The target is a bacterial VCBS repeat protein, or possibly one domain of it.

Target sequence: MERHLRFLADITGDGRADIVGFGEAGVYVSLARADGTYGPVTRVVDNFAYSAGGWRIDRHPRFLADTTGDGRADIVGFGNAGVYVSRALGNGGFDAPGLIVTNFGYDAGGWRVDQHPRFLADTTGDGRADIIGFGSAGVWLHRS

Starting binder: EARPEDFFLGSANGEETQREMRRIAADEGAEGLVDFLRRLFRDAKVSAPEEALEAFVRFFASR

Here is the predicted structure of the unmutated complex.
Amino acid sequence: MERHLRFLADITGDGRADIVGFGEAGVYVSLARADGTYGPVTRVVDNFAYSAGGWRIDRHPRFLADTTGDGRADIVGFGNAGVYVSRALGNGGFDAPGLIVTNFGYDAGGWRVDQHPRFLADTTGDGRADIIGFGSAGVWLHRS
Amino acid sequence: EARPEDFFLGSANGEETQREMRRIAADEGAEGLVDFLRRLFRDAKVSAPEEALEAFVRFFASR
């Protein structure tokens, strides 16, 4: 249903895309193995989900992107208070979500999914995904 | 609020920015609007995120 977003992203830095899902109760991962199989599905973050943190698809976009340039995709969520990032630890886990920007949020800046698209892309060539938002007041860029 | 490393591209008046983009879209179509957005990024000395611009232009045109 709309509570289940799934992504393919390298969260360990090994060059293989892993399965990352935003489920009902948290973030679930299944790690790609060198032999082309996938490991068990485990819940690795108790946040970024409907029943864990109050995240809604119609309010709170969530993505995987490398925000540090370390070759591992991090969790990026546009929550109520702004942008939350959980950085990939290299082992399939993530650190605690931290509020890094008090903008681009449902309450912080008044961002709405149906009006204000938000994107992650490296705009500086430094290997770090930046945040681009098309808001009512103009186009906003946050450099990671 | 915006952090020191954040910056604003376009007018501080959101209604003026929206009117300008609609005028460009009406006069020059999607191609003109993409070019306008490219100029904003170029003036800020950052790379234009082409896929994001195209997605936004399709989104903007559908409203």
């Amino acid at each position: 249903m709309e509570r289940h977003l799934r992504f393919l992203a390298d969260i360990t830095g090994d060059g293989r895309a892993d399965i990352v899902g935003f489920g009902e109760a948290g973030v679930y991962v299944s790690l790609a193995r060198a032999d082309g199989t996938y490991g068990p599905v485990t819940r690795v973050v108790d946040n970024f989900a409907y029943s864990a943190g109050g995240w809604r698809i119609d309010r709170h976009p969530r993505f995987l992107a490398d925000t540090t340039g370390d070759g591992r995709a991090d969790i990026v969520g546009f929550g109520n208070a702004g942008v939350y990032v959980s950085r990939a630890l290299g082992n399939g886990g993530f650190d605690a979500p931290g509020l890094i920007v008090t903008n681009f949020g449902y309450d912080a800046g008044g961002w709405r999914v149906d009006q204000h698209p938000r994107f992650l892309a490296d705009t500086t060539g430094d290997g770090r995904a930046d945040i681009i938002g098309f808001g009512s007041a103009g186009v906003w860029l946050h450099r990671s | 609020e915006a952090r020191p490393e954040d910056f604003f591209l376009g007018s501080a008046n959101g209604e003026e920015t929206q009117r300008e983009m609609r005028r460009i879209a009406a006069d020059e179509g999607a191609e003109g609007l993409v070019d306008f957005l490219r100029r904003l990024f170029r003036d800020a000395k950052v790379s234009a995120p082409e896929e994001a611009l195209e997605a936004f232009v399709r989104f903007f045109a559908s409203r």

The structures and binding effects described here are computed estimates that would still need testing in the lab.

What does E5->G + D6->T do to the starting binder? The old residues have no contacts to report, because the model cannot place this binder reliably. The variant outperforms it in silico and becomes the running best. In the binder's strand, T6 now rests against the target's F104 and W140 and hydrogen-bonds to H142, while G5 grazes L141 to R143. Threonine favors strands and may suit aromatic neighbors better than aspartate, though either replacement could be responsible.

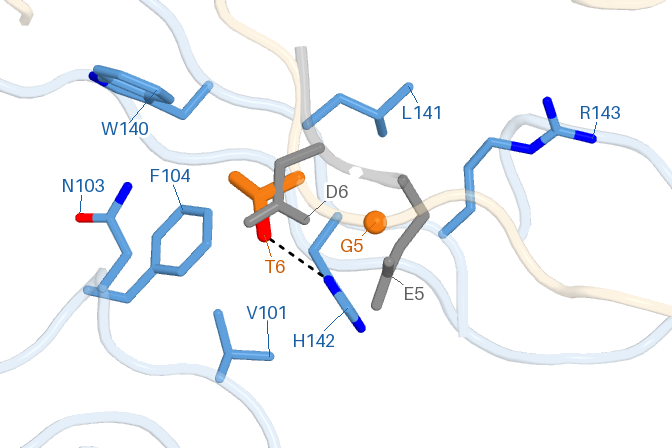
E5->G + D6->T near the target's F104, W140 and H142, with old side chains in gray, new ones in orange and target residues in blue. Only one of the repeated predictions is pictured each time, with dashes for its possible hydrogen bonds; the text goes by what most predictions agree on, which may be fewer bonds.

How about F7->L + A12->G? The binder's F7 pairs its backbone with the target's L141 and leans on R143, while loop residue A12 has no lasting contact. Predicted binding is reduced, so the pair is dropped. The binder can no longer be placed reliably, perhaps because it lacks the ring beside R143 or because glycine loosens the loop.

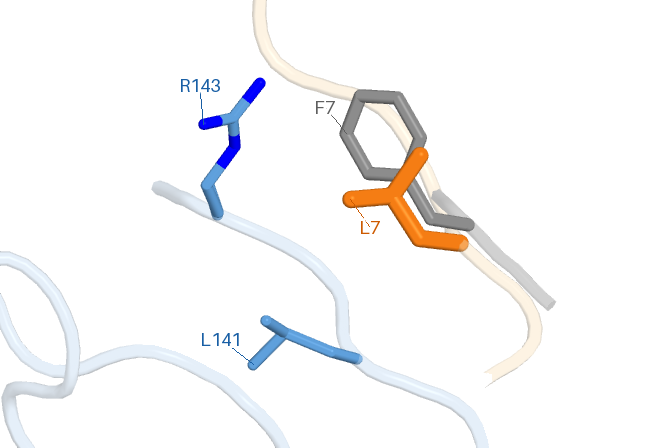
F7->L beside the target's L141 and R143.

What comes of P49->L + F59->I? Binder loop residue P49 brushes the target's T123, and F59, in the third helix, has no consistent partner. The variant underperforms badly in silico and is set aside. Its placement is again uncertain, and such sparse contacts do not explain the loss.

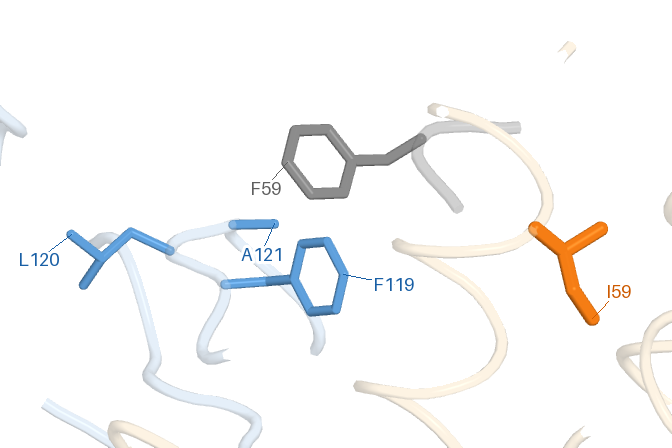
F59->I, laid onto the earlier design's pose, with the target's F119, L120 and A121.

What happens with F8->R + F56->M? The binder's F8 lies against the target's A137, G138 and W140, and F56, in the third helix, meets F134. The pair is predicted to be helpful and joins the running best. R8 stays on W140 and hydrogen-bonds to the backbone of A137, while M56 spreads across F119, I132 and F134. The binder's G14 and E15 also gain backbone hydrogen bonds with the target's S136. Flexible methionine may fit this hydrophobic patch better than a rigid ring, but its share cannot be separated from arginine's.

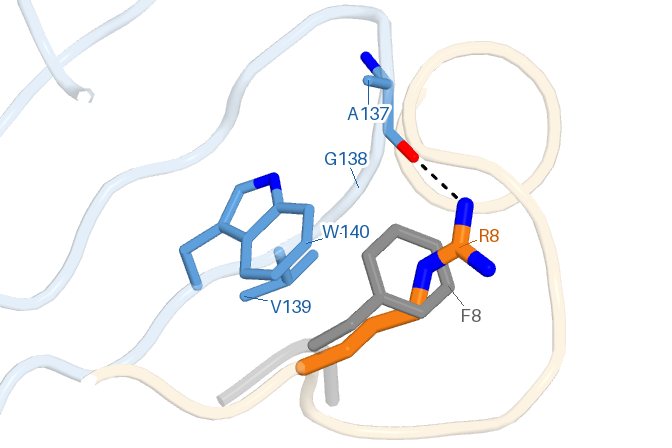
F8->R beside the target's A137, G138 and W140.

How does T17->K + M56->A fare? In the binder's first helix, T17 touches the target's V139, while M56 covers F119, I132 and F134. Predicted binding is sharply reduced, and neither replacement is kept. K17 reaches G138 as well as V139, but A56 retains only F134, and despite a few gains elsewhere the bonds to S136 vanish. Alanine is probably too small for the patch, though lysine may contribute to the loss.

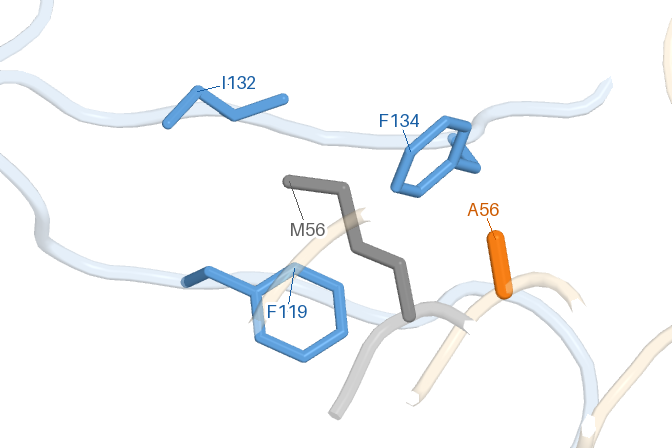
M56->A facing the target's F119, I132 and F134.

What is the effect of L9->H? Just past the binder's strand, L9 makes a backbone hydrogen bond with the target's V139 and nestles against V139 and L141. The replacement is predicted to be harmful, so leucine stays. H9 keeps the backbone bond but loses both side-chain contacts, and the binder's T17 leaves V139. A polar ring seems a poor match for these greasy neighbors.

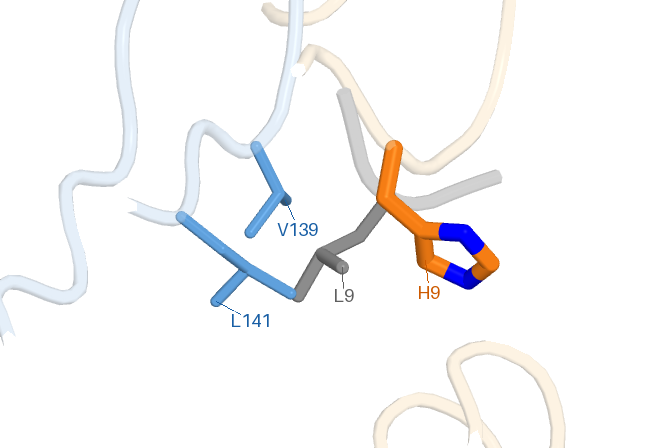
L9->H next to the target's V139 and L141.

And F60->V? From the binder's third helix, F60 presses against the target's P117 and F134. This variant falls far short of the running best in silico and is discarded. V60 finds no lasting partner, and the bond from the binder's G14 to the target's S136 goes too. Valine probably lacks the reach, and it is also less comfortable in a helix.

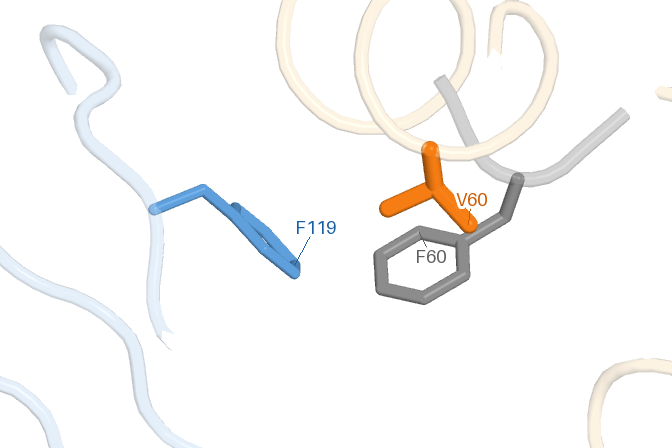
F60->V near the target's F119, with the old binder laid onto the new pose.

Where does V46->E + P49->Y lead? These binder loop residues touch the target's L141 and A121, respectively. The variant underperforms in silico and is not carried forward. E46 keeps L141 and adds a hydrogen bond to T123 and a salt bridge with R143, while Y49 gives up A121 and only skims T123. The polar gains may not repay the cost of stripping water from glutamate or of losing proline's rigidity.

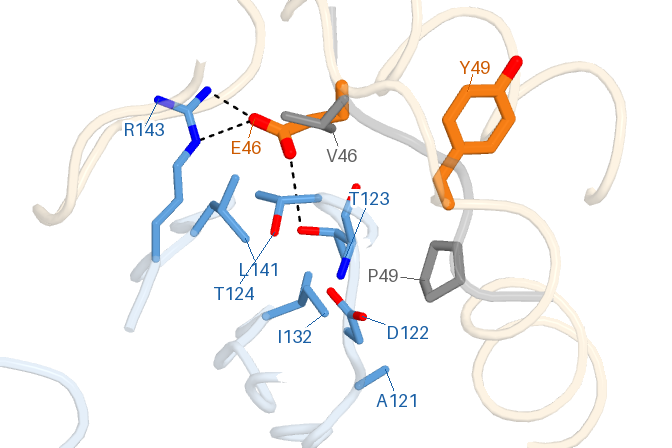
V46->E + P49->Y among the target's A121, T123, L141 and R143.

What about L9->K? The binder's leucine still has its backbone bond to the target's V139 and its contacts with V139 and L141. Predicted binding is reduced, and the running best stands. K9 hardly meets V139 and loses the backbone bond, while the binder's T17 again slips off V139. Taken with the histidine variant, this suggests that the site prefers a nonpolar side chain.

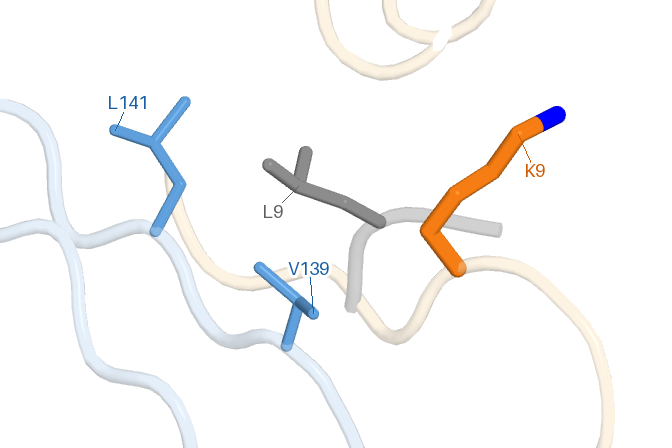
L9->K next to the target's V139 and L141.

How does the binder respond to F41->D + R63->Q? F41, in its second helix, sits on the target's I132, and the terminal R63 brushes D114. The pair is predicted to be harmful and is left behind. D41 trades I132 for a salt bridge with R143, Q63 has no regular partner, and several contacts around the target's A121 to T124 rearrange. The new charge pair may be too little compensation for losing a large hydrophobic side chain.

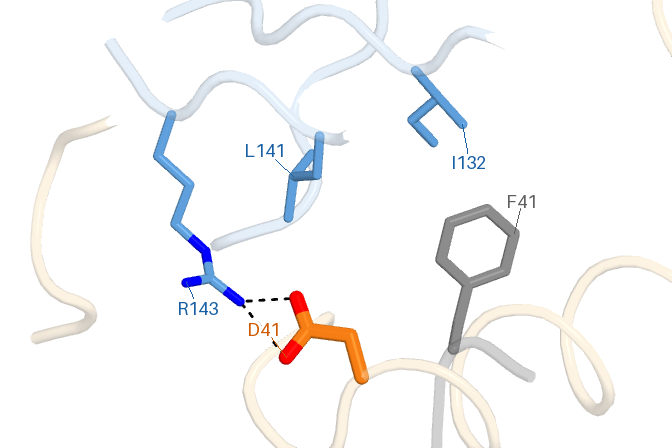
F41->D with the target's I132, L141 and R143.

What does L37->Y bring? The binder's L37, also in the second helix, contacts the target's F134. The variant underperforms in silico, so L37 remains. Y37 still meets F134, but amid some gains elsewhere, the binder's M56 loses I132 and its T17 loses V139. The larger ring may push neighboring side chains out of position.

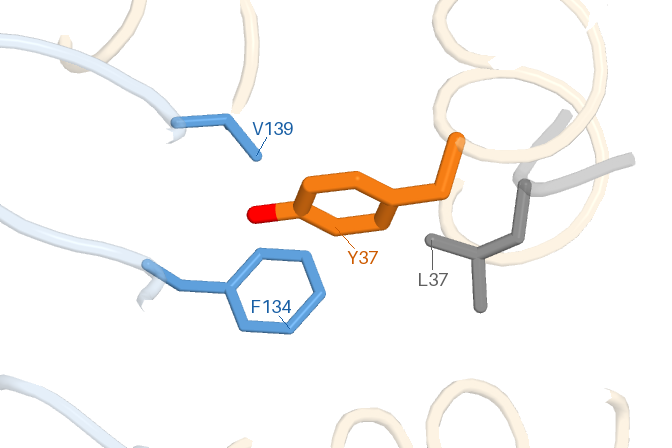
L37->Y near the target's F134 and V139.

What follows from T6->D + M21->V? The binder's T6 touches the target's F104 and W140 and hydrogen-bonds to H142, while M21, in the first helix, reaches F134. Predicted binding drops steeply, and both replacements are rejected. D6 keeps only W140, V21 has no stable contact, and backbone hydrogen bonds from the binder's G5 and G14 disappear. Aspartate's showing fits the uncertain starting design, which also carried it, but shortening M21 could matter as much.

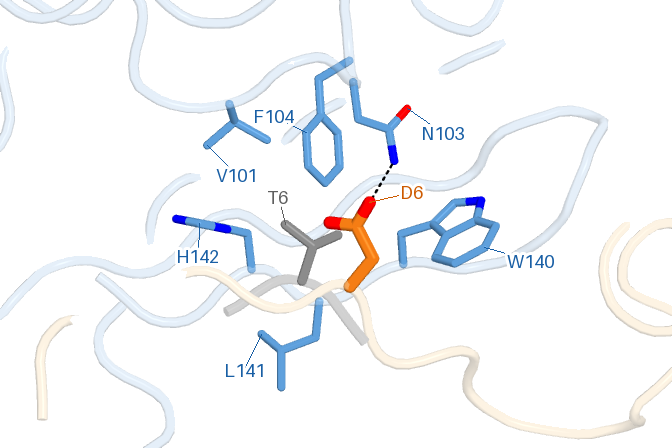
T6->D beside the target's F104, W140 and H142.

What difference does L40->F make? From the binder's second helix, L40 touches the target's V139. Predicted binding is improved, and F40 enters the running best. Its partner is still V139, so the contacts alone do not explain the gain. The ring may simply fill the space more snugly.

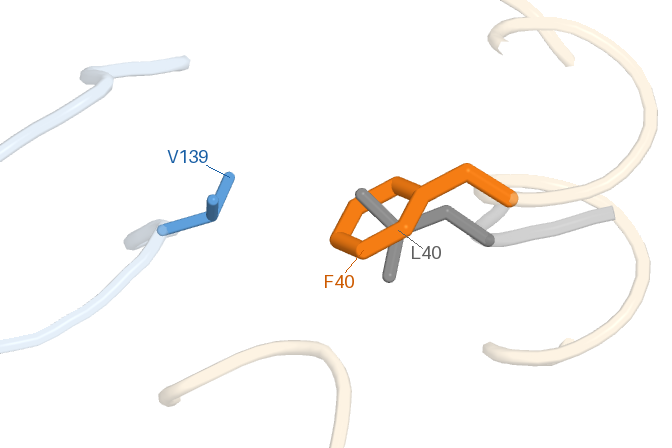
L40->F beside the target's V139.

How does R8->Y turn out? The binder's R8 lies along the target's W140 and hydrogen-bonds to the backbone of A137. The replacement is predicted to be very harmful, so arginine stays. Y8 touches G138 and W140, much as the original phenylalanine did, but the A137 bond is gone, as is the backbone bond from the binder's E15 to the target's S136. A flexible hydrogen-bond donor appears to suit this spot better than an aromatic ring.

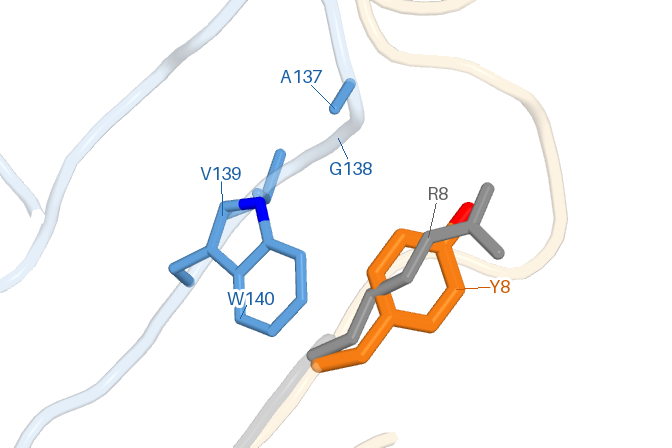
R8->Y beside the target's A137, G138 and W140.

What happens with F59->W? In the current pose, the binder's F59 rests on the target's Q115 and P117. The variant outperforms the running best in silico and takes its place. W59 keeps both partners and extends to D114, whose backbone also gains a hydrogen bond from the binder's R63. The broader ring probably covers more of this target loop.

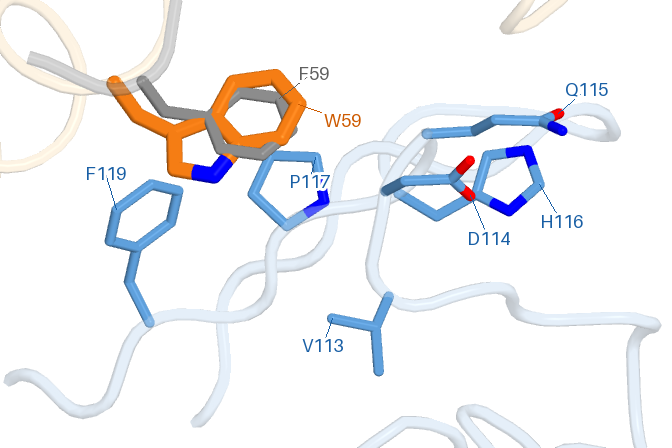
F59->W against the target's D114, Q115 and P117.

And G10->N + S47->R + A55->R? The binder's loop residues G10 and S47 do little, with only S47 grazing the target's D122 and T123, while A55, in the third helix, touches F119. Together the replacements are predicted to be helpful, and all are carried forward. N10 still has no partner, R47 settles against T123, and R55 keeps F119 while hydrogen-bonding to the backbone of L120. The binder's Q18 also bonds to the backbone of the target's G135. Arginine's long stem and polar tip may be useful here, though no single replacement can be credited.

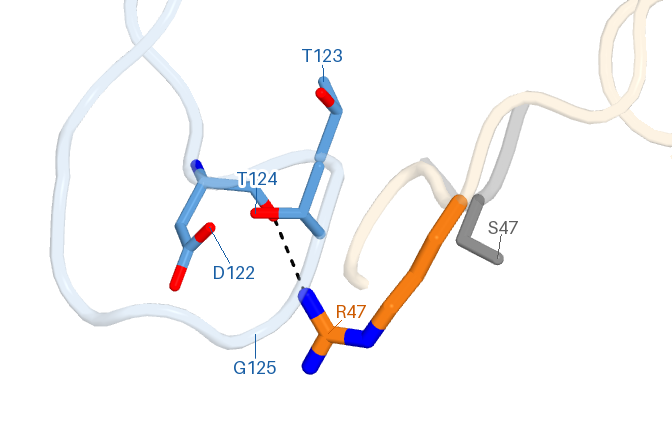
S47->R near the target's D122, T123 and T124.

What does R3->F + F41->I do? Near the binder's N-terminus, R3 just reaches the target's R143, while F41 sits on I132. The variant underperforms by a wide margin in silico and is dropped. F3 remains marginal, I41 loses I132, and the binder's V46 and P49 come away from the target's A121 to T123. Both variants that remove F41 fare worse, hinting that its bulk matters, although each carries another replacement.

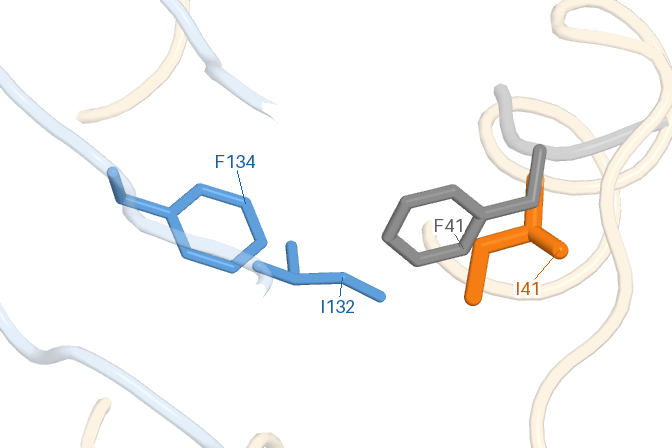
F41->I near the target's I132 and F134.

The best design overall carries E5->G + D6->T + F8->R + G10->N + L40->F + S47->R + A55->R + F56->M + F59->W. It far outperforms the start in silico, and its interface is predicted with confidence.

Final binder: EARPGTFRLNSANGEETQREMRRIAADEGAEGLVDFLRRFFRDAKVRAPEEALERMVRWFASR

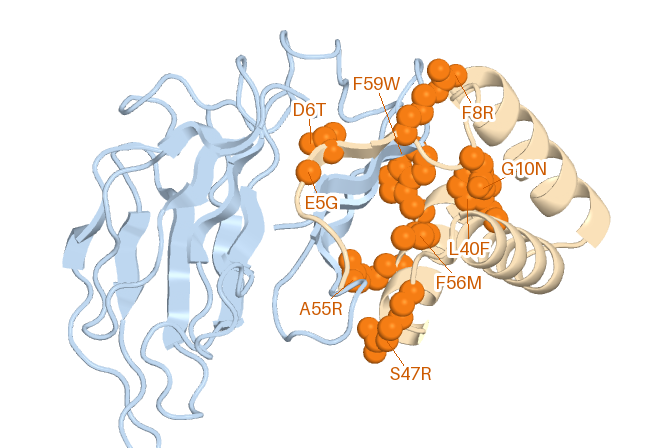
The final complex, with the target in pale blue, the binder in pale orange and side chains that differ from the start as orange spheres.

The predictions favor a binder that pairs its backbone with the target's V139 to R143 strand through residues 5 to 9, and with the target's S136 through residues 14 and 15. Along that stretch, they favor binder T6 beside the target's F104, W140 and H142, arginine at 8 over W140, and leucine at 9 against V139 and L141.

They also favor generous hydrophobic cover from the helices. The binder's M21, L37, F41, M56 and F60 surround the target's F119, I132 and F134, with F40 on V139 and W59 across D114, Q115 and P117. The binder's R47 and R55 look useful at the edge, though they were only tested as part of a group.

The clearest things to avoid, by these predictions, are histidine or lysine at binder position 9, tyrosine at 8 or 37, and a short side chain at 60. Paired replacements also caution against shrinking 21, 41 or 56, removing P49, or introducing acidic residues at 41 or 46 to reach the target's R143.